The target is nicotinate-nucleotide pyrophosphorylase [carboxylating] from Actinomycetota.

Target sequence: MTAPAEGWRDLVARALAEDLGDGDVTSTAVVPAEARARAVIVQKQAGILFGLGVAAEVFHQAGGGEFERLAEEGELRSEVPAEVALISGSARALLAGERVALNLLGRLSGIATLTAQFVAAAASEEGAAAVLDTRKTTPGLRELEKAAVRAGGGRSHRHGLYDAVLIKENHIALAGGDLTEAVARARSARPDLPVEVECRNMQEVDAALGSGASRLLLDNMGPDGLAAAVAAREEHAARGDGRPELEASGGVTLESIGAISATGVDFVSVGALTHSAPALDLSMLLEPA

Starting minibinder: MKFEIIFKKKGKKYVLNEKQAEKLVELAKSGGKPKKISKDFDPSKFSKKEYRNVLILAIFKLQ

Structure prediction before any mutation:
Amino acid sequence: MTAPAEGWRDLVARALAEDLGDGDVTSTAVVPAEARARAVIVQKQAGILFGLGVAAEVFHQAGGGEFERLAEEGELRSEVPAEVALISGSARALLAGERVALNLLGRLSGIATLTAQFVAAAASEEGAAAVLDTRKTTPGLRELEKAAVRAGGGRSHRHGLYDAVLIKENHIALAGGDLTEAVARARSARPDLPVEVECRNMQEVDAALGSGASRLLLDNMGPDGLAAAVAAREEHAARGDGRPELEASGGVTLESIGAISATGVDFVSVGALTHSAPALDLSMLLEPA
Amino acid sequence: MKFEIIFKKKGKKYVLNEKQAEKLVELAKSGGKPKKISKDFDPSKFSKKEYRNVLILAIFKLQ
């Protein structure tokens, strides 16, 4: 689903307010109010760029100017350094927006770039698993960070607690310990939402396959456990009883995801995409106009 | 071999050493289209997605 544009524009406003406070004291002291400048944003590290629209909004809110995109988002760029955007306008506005724009663009591009690495690794051993984001996002940035994952070739997990059911051990215990009844209750209450069940071992997988869940989240089951779960899902499907999707989760690394994907799971969710991605190295060069 | 990039395609295993990975990245940096890198490795036969994935693995493994 497309995220509301207004949400992240308010984030930009707050980020600028934090950085500016009562004003850019250096620029107001030494830069004439009518001074014009041109700036170029340079990508200094190979990767996937994402967030040019957010960067444009930062400069717009900081005082305006013309923002020209020089690069496609989502494309791998290995020939660096490379100019990716031109901004022209008030010198004070460009200086005021620079850090916030680079911080957001670098963060989001870092997420896209790490996602692309996980996607490539997931495919490296002939697996076809899609790489999913999680809810382990920076508070307030979830909309943008999930968009960055998609720009890197990943797919989105549920956005929040409100748009898919995920039944975990604690929910089952509090519902009386009956997984099938818990799934039936969820389906009855929200027939419009998919129901996912978390499984930690093959006993739970076998129960979940018969429960009516549309997806099983396979938590920390390792490649042998994942292969067993895939085999059980295929036997279940061969009987005509439905074919729930399988999602591997827990401690996934660039080194492990190839083998995980090769088991035949449909998805691999990776919290690190949004909680541990390093920023992409970007800079801005500014000169008088 | 302490540097290896392993990529499987249609049951065939490709193992790139550091020199082959560097050559692939050099070609991409020059704007060149996929072409044969070595006797045993010919990315011109890869789909755009496969080539992108191998290139990503090479770039970030070399860092």

None of these binders has been made or tested; all structures and effects on binding are predictions.

## Variant 1: R52K and I59W

The binder bearing R52K and I59W is predicted to engage the target less tightly than the starting design, which remains the reference (the best design so far). In the binder's second helix, Lys52 trades arginine's hydrogen bond to the backbone of target Gly74 for a salt bridge with Glu75. Trp59 lies against target Ala46 and Ser78 instead of Leu76, which binder Ile56 also leaves. Although binder Phe60 now reaches that leucine, the new packing may fit less well.

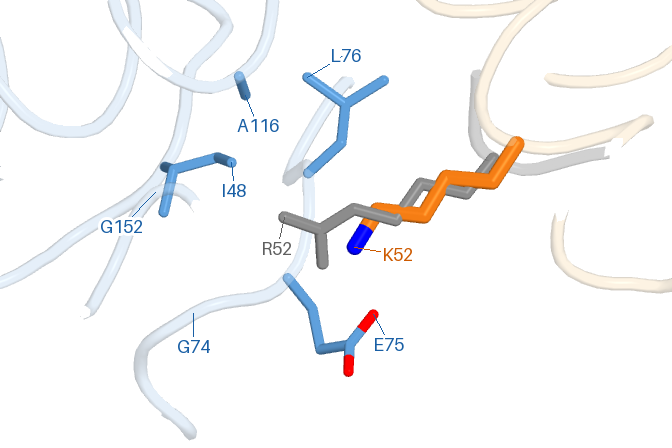
R52K near target Gly74 and Glu75, with the old side chain gray, the new one orange and target residues blue. Throughout, dashed lines are the polar contacts of just the one model drawn; some don't hold up in repeat predictions, and the text doesn't count them.

## Variant 2: K8L and G11D

According to the prediction, K8L and G11D make the binder worse at holding the target. Leu8, in the first strand, keeps lysine's contacts. In the following loop, Asp11 loses glycine's backbone hydrogen bond to target Glu126 and sets a negative charge beside it, making repulsion a likely cost.

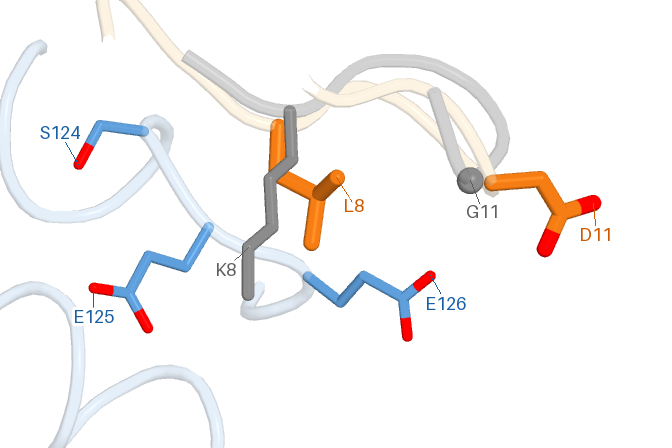
K8L and G11D beside target Ser124, Glu125 and Glu126.

## Variant 3: I6L and Q63E

I6L and Q63E move predicted binding up, and this variant becomes the reference. Binder residue 6 only grazes target Ser124, before and after. Terminal Glu63 brushes target Gln45, as glutamine does, and now Ala46 too. Such faint contacts do not explain the gain.

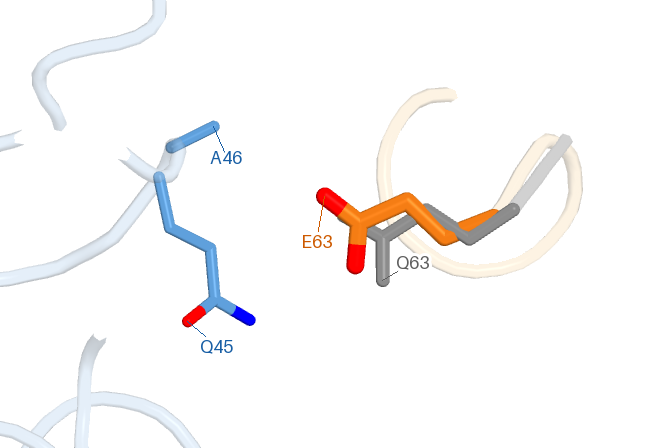
Q63E near target Gln45 and Ala46.

## Variant 4: R52M and L55M

If the binder undergoes R52M and L55M, the complex is expected to form far less readily. Met52 rests on target Ile48 but cannot replace arginine's hydrogen bond to Gly74, while Met55 largely gives up leucine's hold on target Leu76. Binder Lys8 and Lys10 also lose their backbone hydrogen bonds to the target, suggesting that the disturbance spreads beyond the helix.

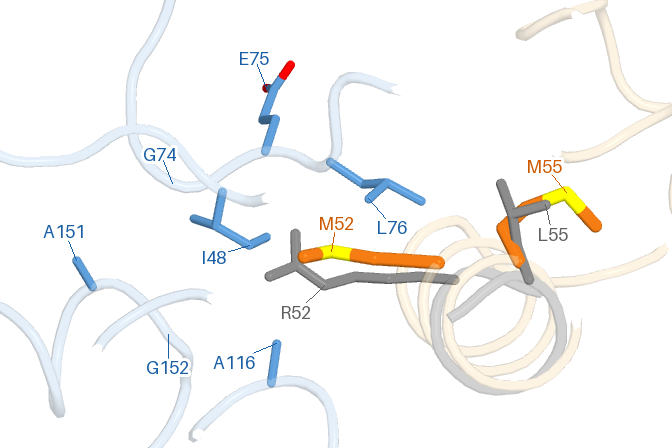
R52M and L55M with target Ile48, Gly74 and Leu76.

## Variant 5: F7H and E63V

In brief, the prediction for F7H with E63V is much worse. The more polar His7 lacks phenylalanine's packing against target Ser124, and Val63 loses the light touch on target Gln45 and Ala46. Binder Lys8 exchanges its backbone pairing with Ser124 for a hydrogen bond to target Gly127, so the strand may be seated less well.

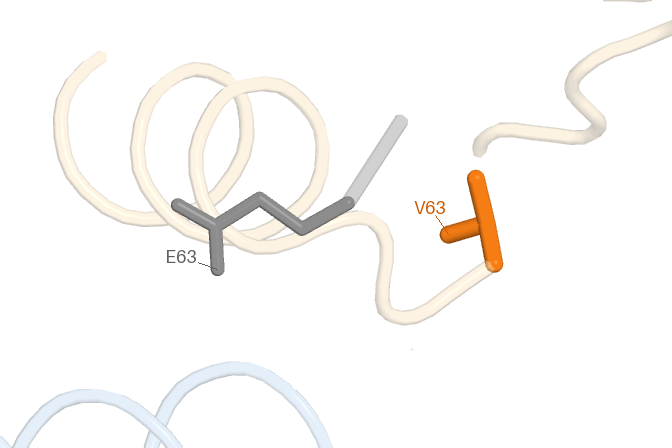
E63V, with the old binder laid onto the new pose and no target residue near enough to draw.

## Variant 6: L55M and I59F

With L55M and I59F, the modelled binder engages the target far less tightly than the reference. Both positions still meet target Leu76, and Phe59 keeps target Ser78 and adds Ala46, which binder Phe60 loses. The larger ring may crowd its neighbor, but the contacts hardly explain so large a decline.

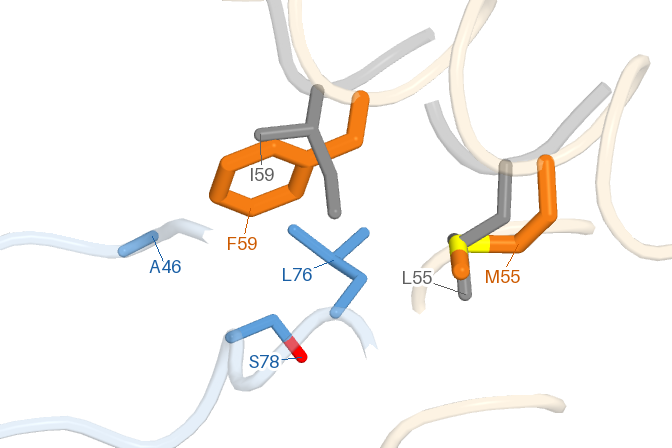
I59F and L55M with target Ala46, Leu76 and Ser78.

## Variant 7: K9E and I56L

K9E and I56L are predicted to make the binder much worse at holding the target. Leu56 preserves isoleucine's packing and adds a backbone hydrogen bond to target Gln117. Glu9 loses lysine's glancing contact with target Glu126, and binder Lys10 and Gly11 no longer bond to that residue. Repulsion between the glutamates is a plausible cause.

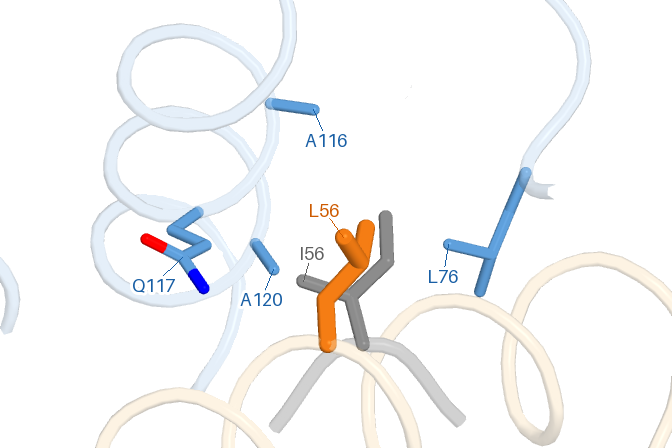
I56L among target Leu76, Ala116, Gln117 and Ala120.

## Variant 8: L6I and R52Y

L6I and R52Y bring computed binding below the reference. Binder residue 6 still skims target Ser124. Tyr52 abandons arginine's hydrogen bond to target Gly74 and leans on Leu76, which also gains binder Phe60 but loses Ile56. The aromatic contacts may be a poor exchange for those lost.

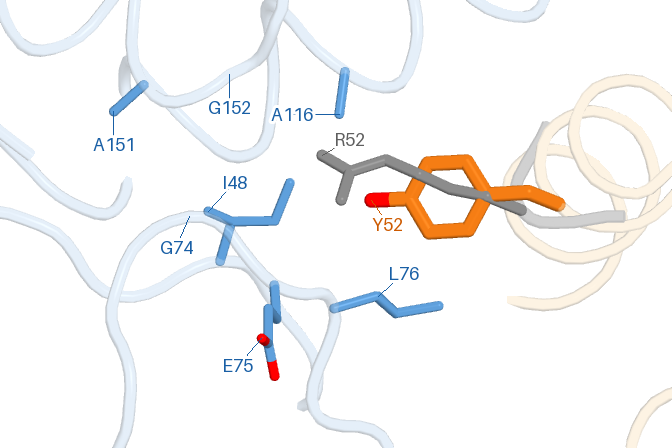
R52Y near target Ile48, Gly74 and Leu76.

## Variant 9: K8R and L55N

If the binder takes on K8R and L55N, the complex is predicted to form much less readily. Arg8 retains the backbone pairing with target Ser124 but no longer lies against Glu126. Asn55 scarcely reaches target Leu76; a short polar amide is probably a poorer partner than leucine for this hydrophobic side chain.

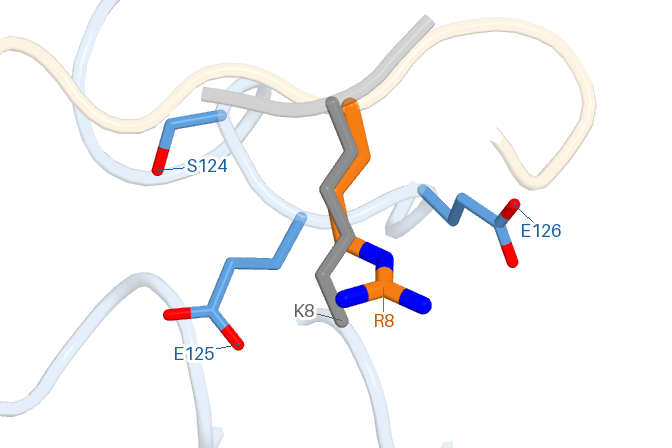
K8R beside target Ser124, Glu125 and Glu126.

## Variant 10: A28M and F60L

The computed verdict on A28M with F60L is far worse. In the reference, Ala28 of the first helix grazes target Ser78, and Phe60 covers target Ala46, Thr113 and Gln117. The variant cannot be placed reliably, so contacts cannot tell whether the added bulk or the missing ring matters more.

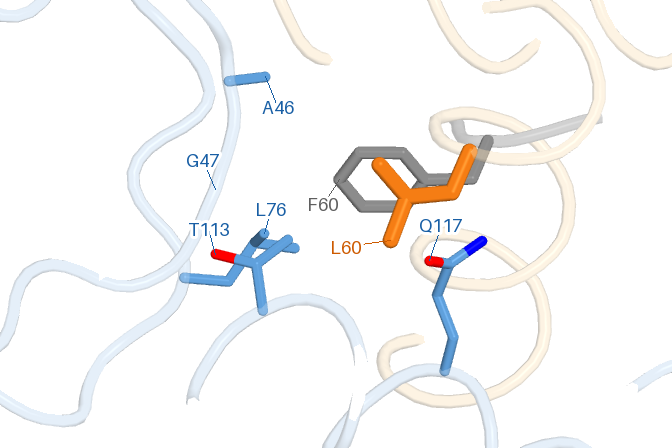
F60L with target Ala46, Thr113 and Gln117.

## Variant 11: K8T and F60I

The binder bearing K8T and F60I is expected to engage far less tightly than the reference. Branched side chains replace the lysine along target Glu125 and Glu126 and the ring against target Gln117. No dependable binding arrangement emerges. Loss of the ring is again a suspect, though neither variant isolates it.

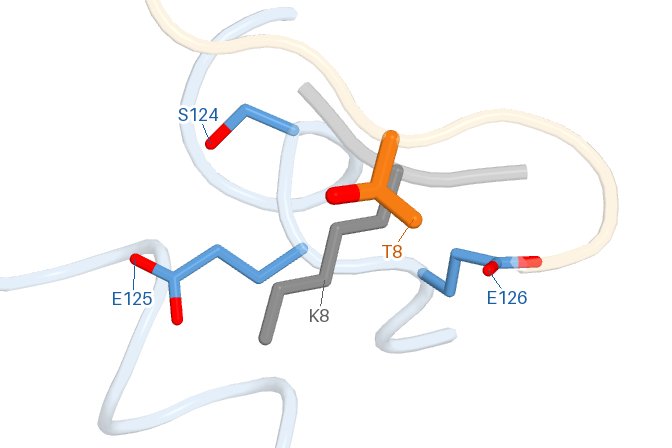
K8T with target Ser124, Glu125 and Glu126.

## Variant 12: N53A and L55F

According to the prediction, N53A and L55F leave the binder much worse at holding the target. Ala53 and Phe55 keep their predecessors' target partners, Ala120 and Leu76. Binder Ile56, however, parts from target Leu76 and Ala116, perhaps because the ring at 55 props the helix away.

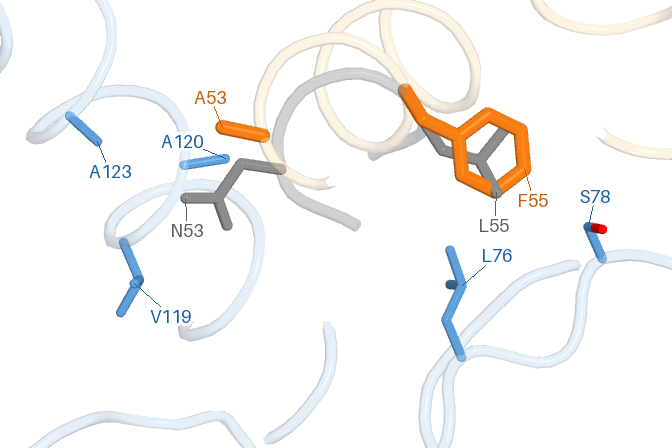
N53A and L55F near target Ala120 and Leu76.

## Variant 13: I56L and F60Y

I56L and F60Y raise predicted binding, and both mutations join I6L and Q63E in the new reference. Leu56 keeps isoleucine's packing and again adds a backbone hydrogen bond to target Gln117. The ring at 60 stays on Gln117 but moves from target Ala46 and Thr113 to Leu114 and Leu254. Binder Ile59 leaves target Leu76, while binder Lys61 gains a salt bridge with target Glu255. That charge pair and the ring's hydrophobic seat may underlie the gain, but neither mutation can be credited alone.

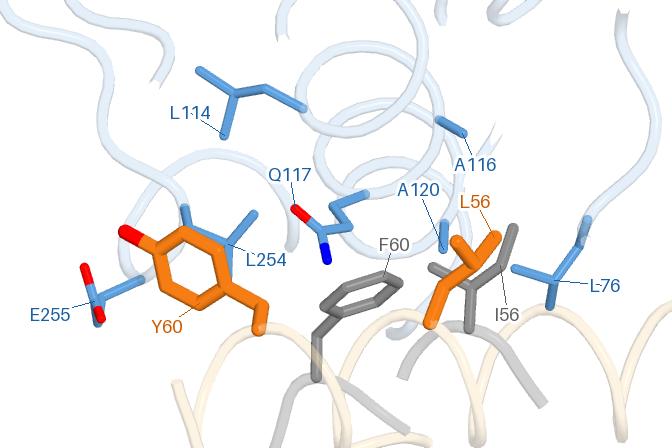
I56L and F60Y with target Leu114, Gln117, Leu254 and Glu255.

## Variant 14: Y60F and E63V

With Y60F and E63V, the complex is expected to form far less readily. Phe60 keeps target Gln117 and Leu254 but loses Leu114, and binder Leu56 loses its hydrogen bond. Valine cannot make the hydrogen bond that Glu63 has with target Gln45 in the current reference. Both mutations may contribute.

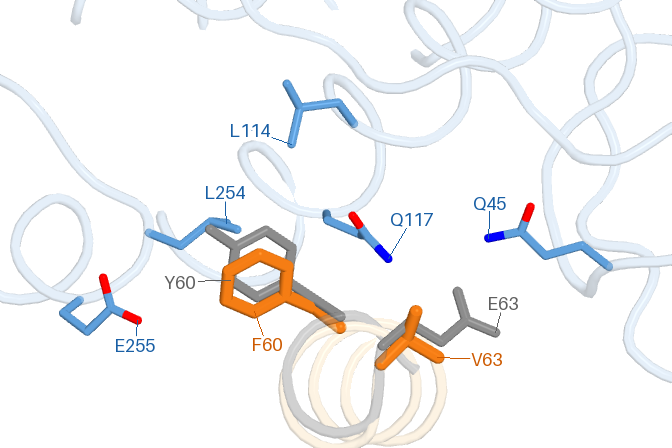
Y60F and E63V with target Gln45, Leu114, Gln117 and Leu254.

## Variant 15: F7L and K61F

In a word, the prediction for F7L with K61F is worse. Uncharged Phe61 forfeits the salt bridge to target Glu255. Leu7 only brushes target Ser124, and the binder's backbone hydrogen bonds to Ser124 and Glu126 disappear. As with F7H, this suggests that phenylalanine helps seat the strand.

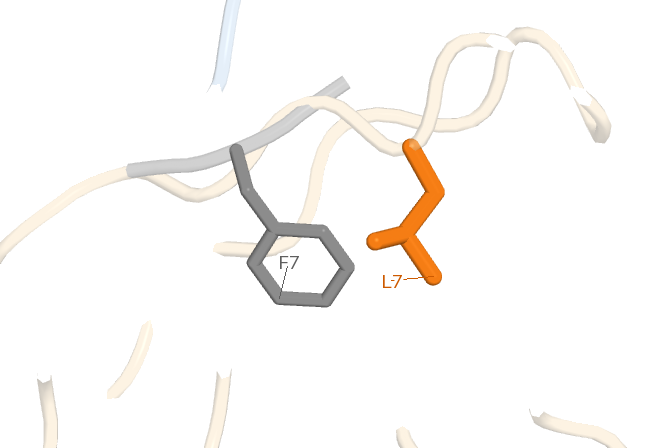
F7L, with the old binder laid onto the new pose and no target residue within drawing range.

## Variant 16: G31H and I59V

The binder carrying G31H and I59V is predicted to engage much less tightly than the reference. Histidine replaces a loop glycine that grazes target Glu79, and valine shortens the side chain against target Ala46. The binder's placement becomes uncertain, leaving no trustworthy contacts to explain the loss.

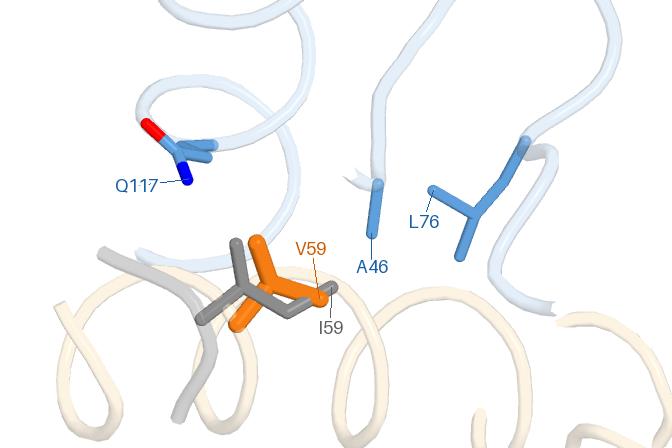
I59V with target Ala46, Leu76 and Gln117.

## Variant 17: I59S and Y60L

As modelled, I59S and Y60L make the binder far worse at holding the target. Small, polar serine replaces the isoleucine against target Ala46, and leucine replaces the ring on target Leu114, Gln117 and Leu254. Lost packing is a reasonable guess, but there is no reliable pose to support it.

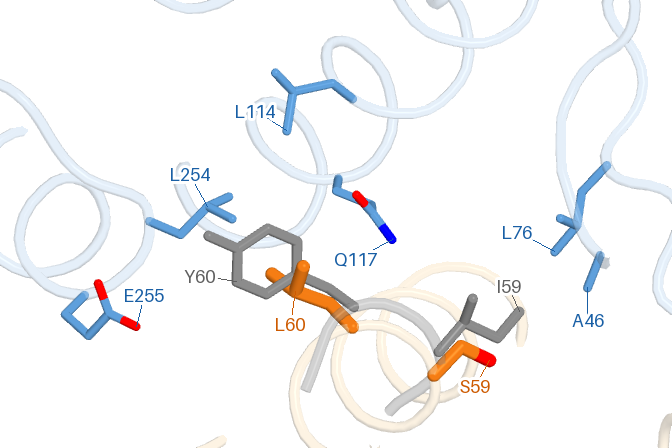
Y60L and I59S with target Ala46, Leu114, Gln117 and Leu254.

## The resulting design

The best design is variant 13, which carries I6L, I56L, F60Y and Q63E. It is predicted to bind better than the starting design, with a confidently modelled interface.

Final sequence: MKFEILFKKKGKKYVLNEKQAEKLVELAKSGGKPKKISKDFDPSKFSKKEYRNVLLLAIYKLE

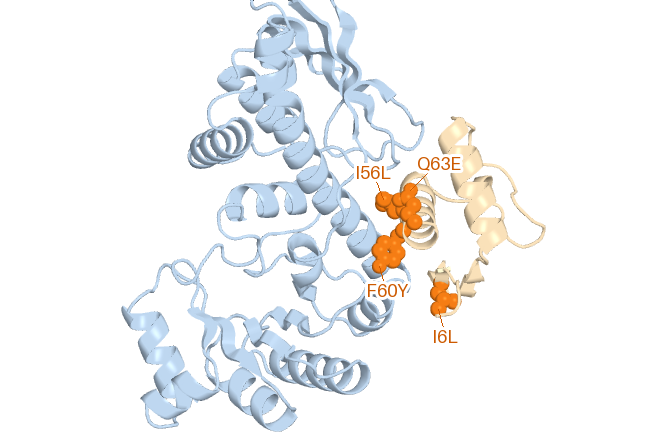
The final complex, with the target pale blue, the binder pale orange and side chains that differ from the start as orange spheres.

## What the target asks of a binder

Because mutations come in pairs, preferences at single positions are inferred. The predictions favor a helix that lays medium-sized aliphatic side chains (Leu55, Leu56, Leu57 and Ile59) across target Ala46, Leu76, Ala116, Gln117, Ala120 and Ala121. They favor an aromatic ring at binder position 60, best as tyrosine alongside Leu56, followed by positive Lys61 for target Glu255 and hydrogen-bonding Glu63 for target Gln45. At a second patch, they favor Phe7 against target Ser124, with the backbone of binder Lys8, Lys10 and Gly11 bonded to target Ser124 and Glu126.

The predictions argue against acidic residues at binder positions 9 and 11, aliphatic residues at 60, valine at 63, and replacing Phe7 or Arg52. At 55 and 59, larger, smaller and more polar substitutes all appear in variants that fare worse, so leucine and isoleucine remain the favored choices.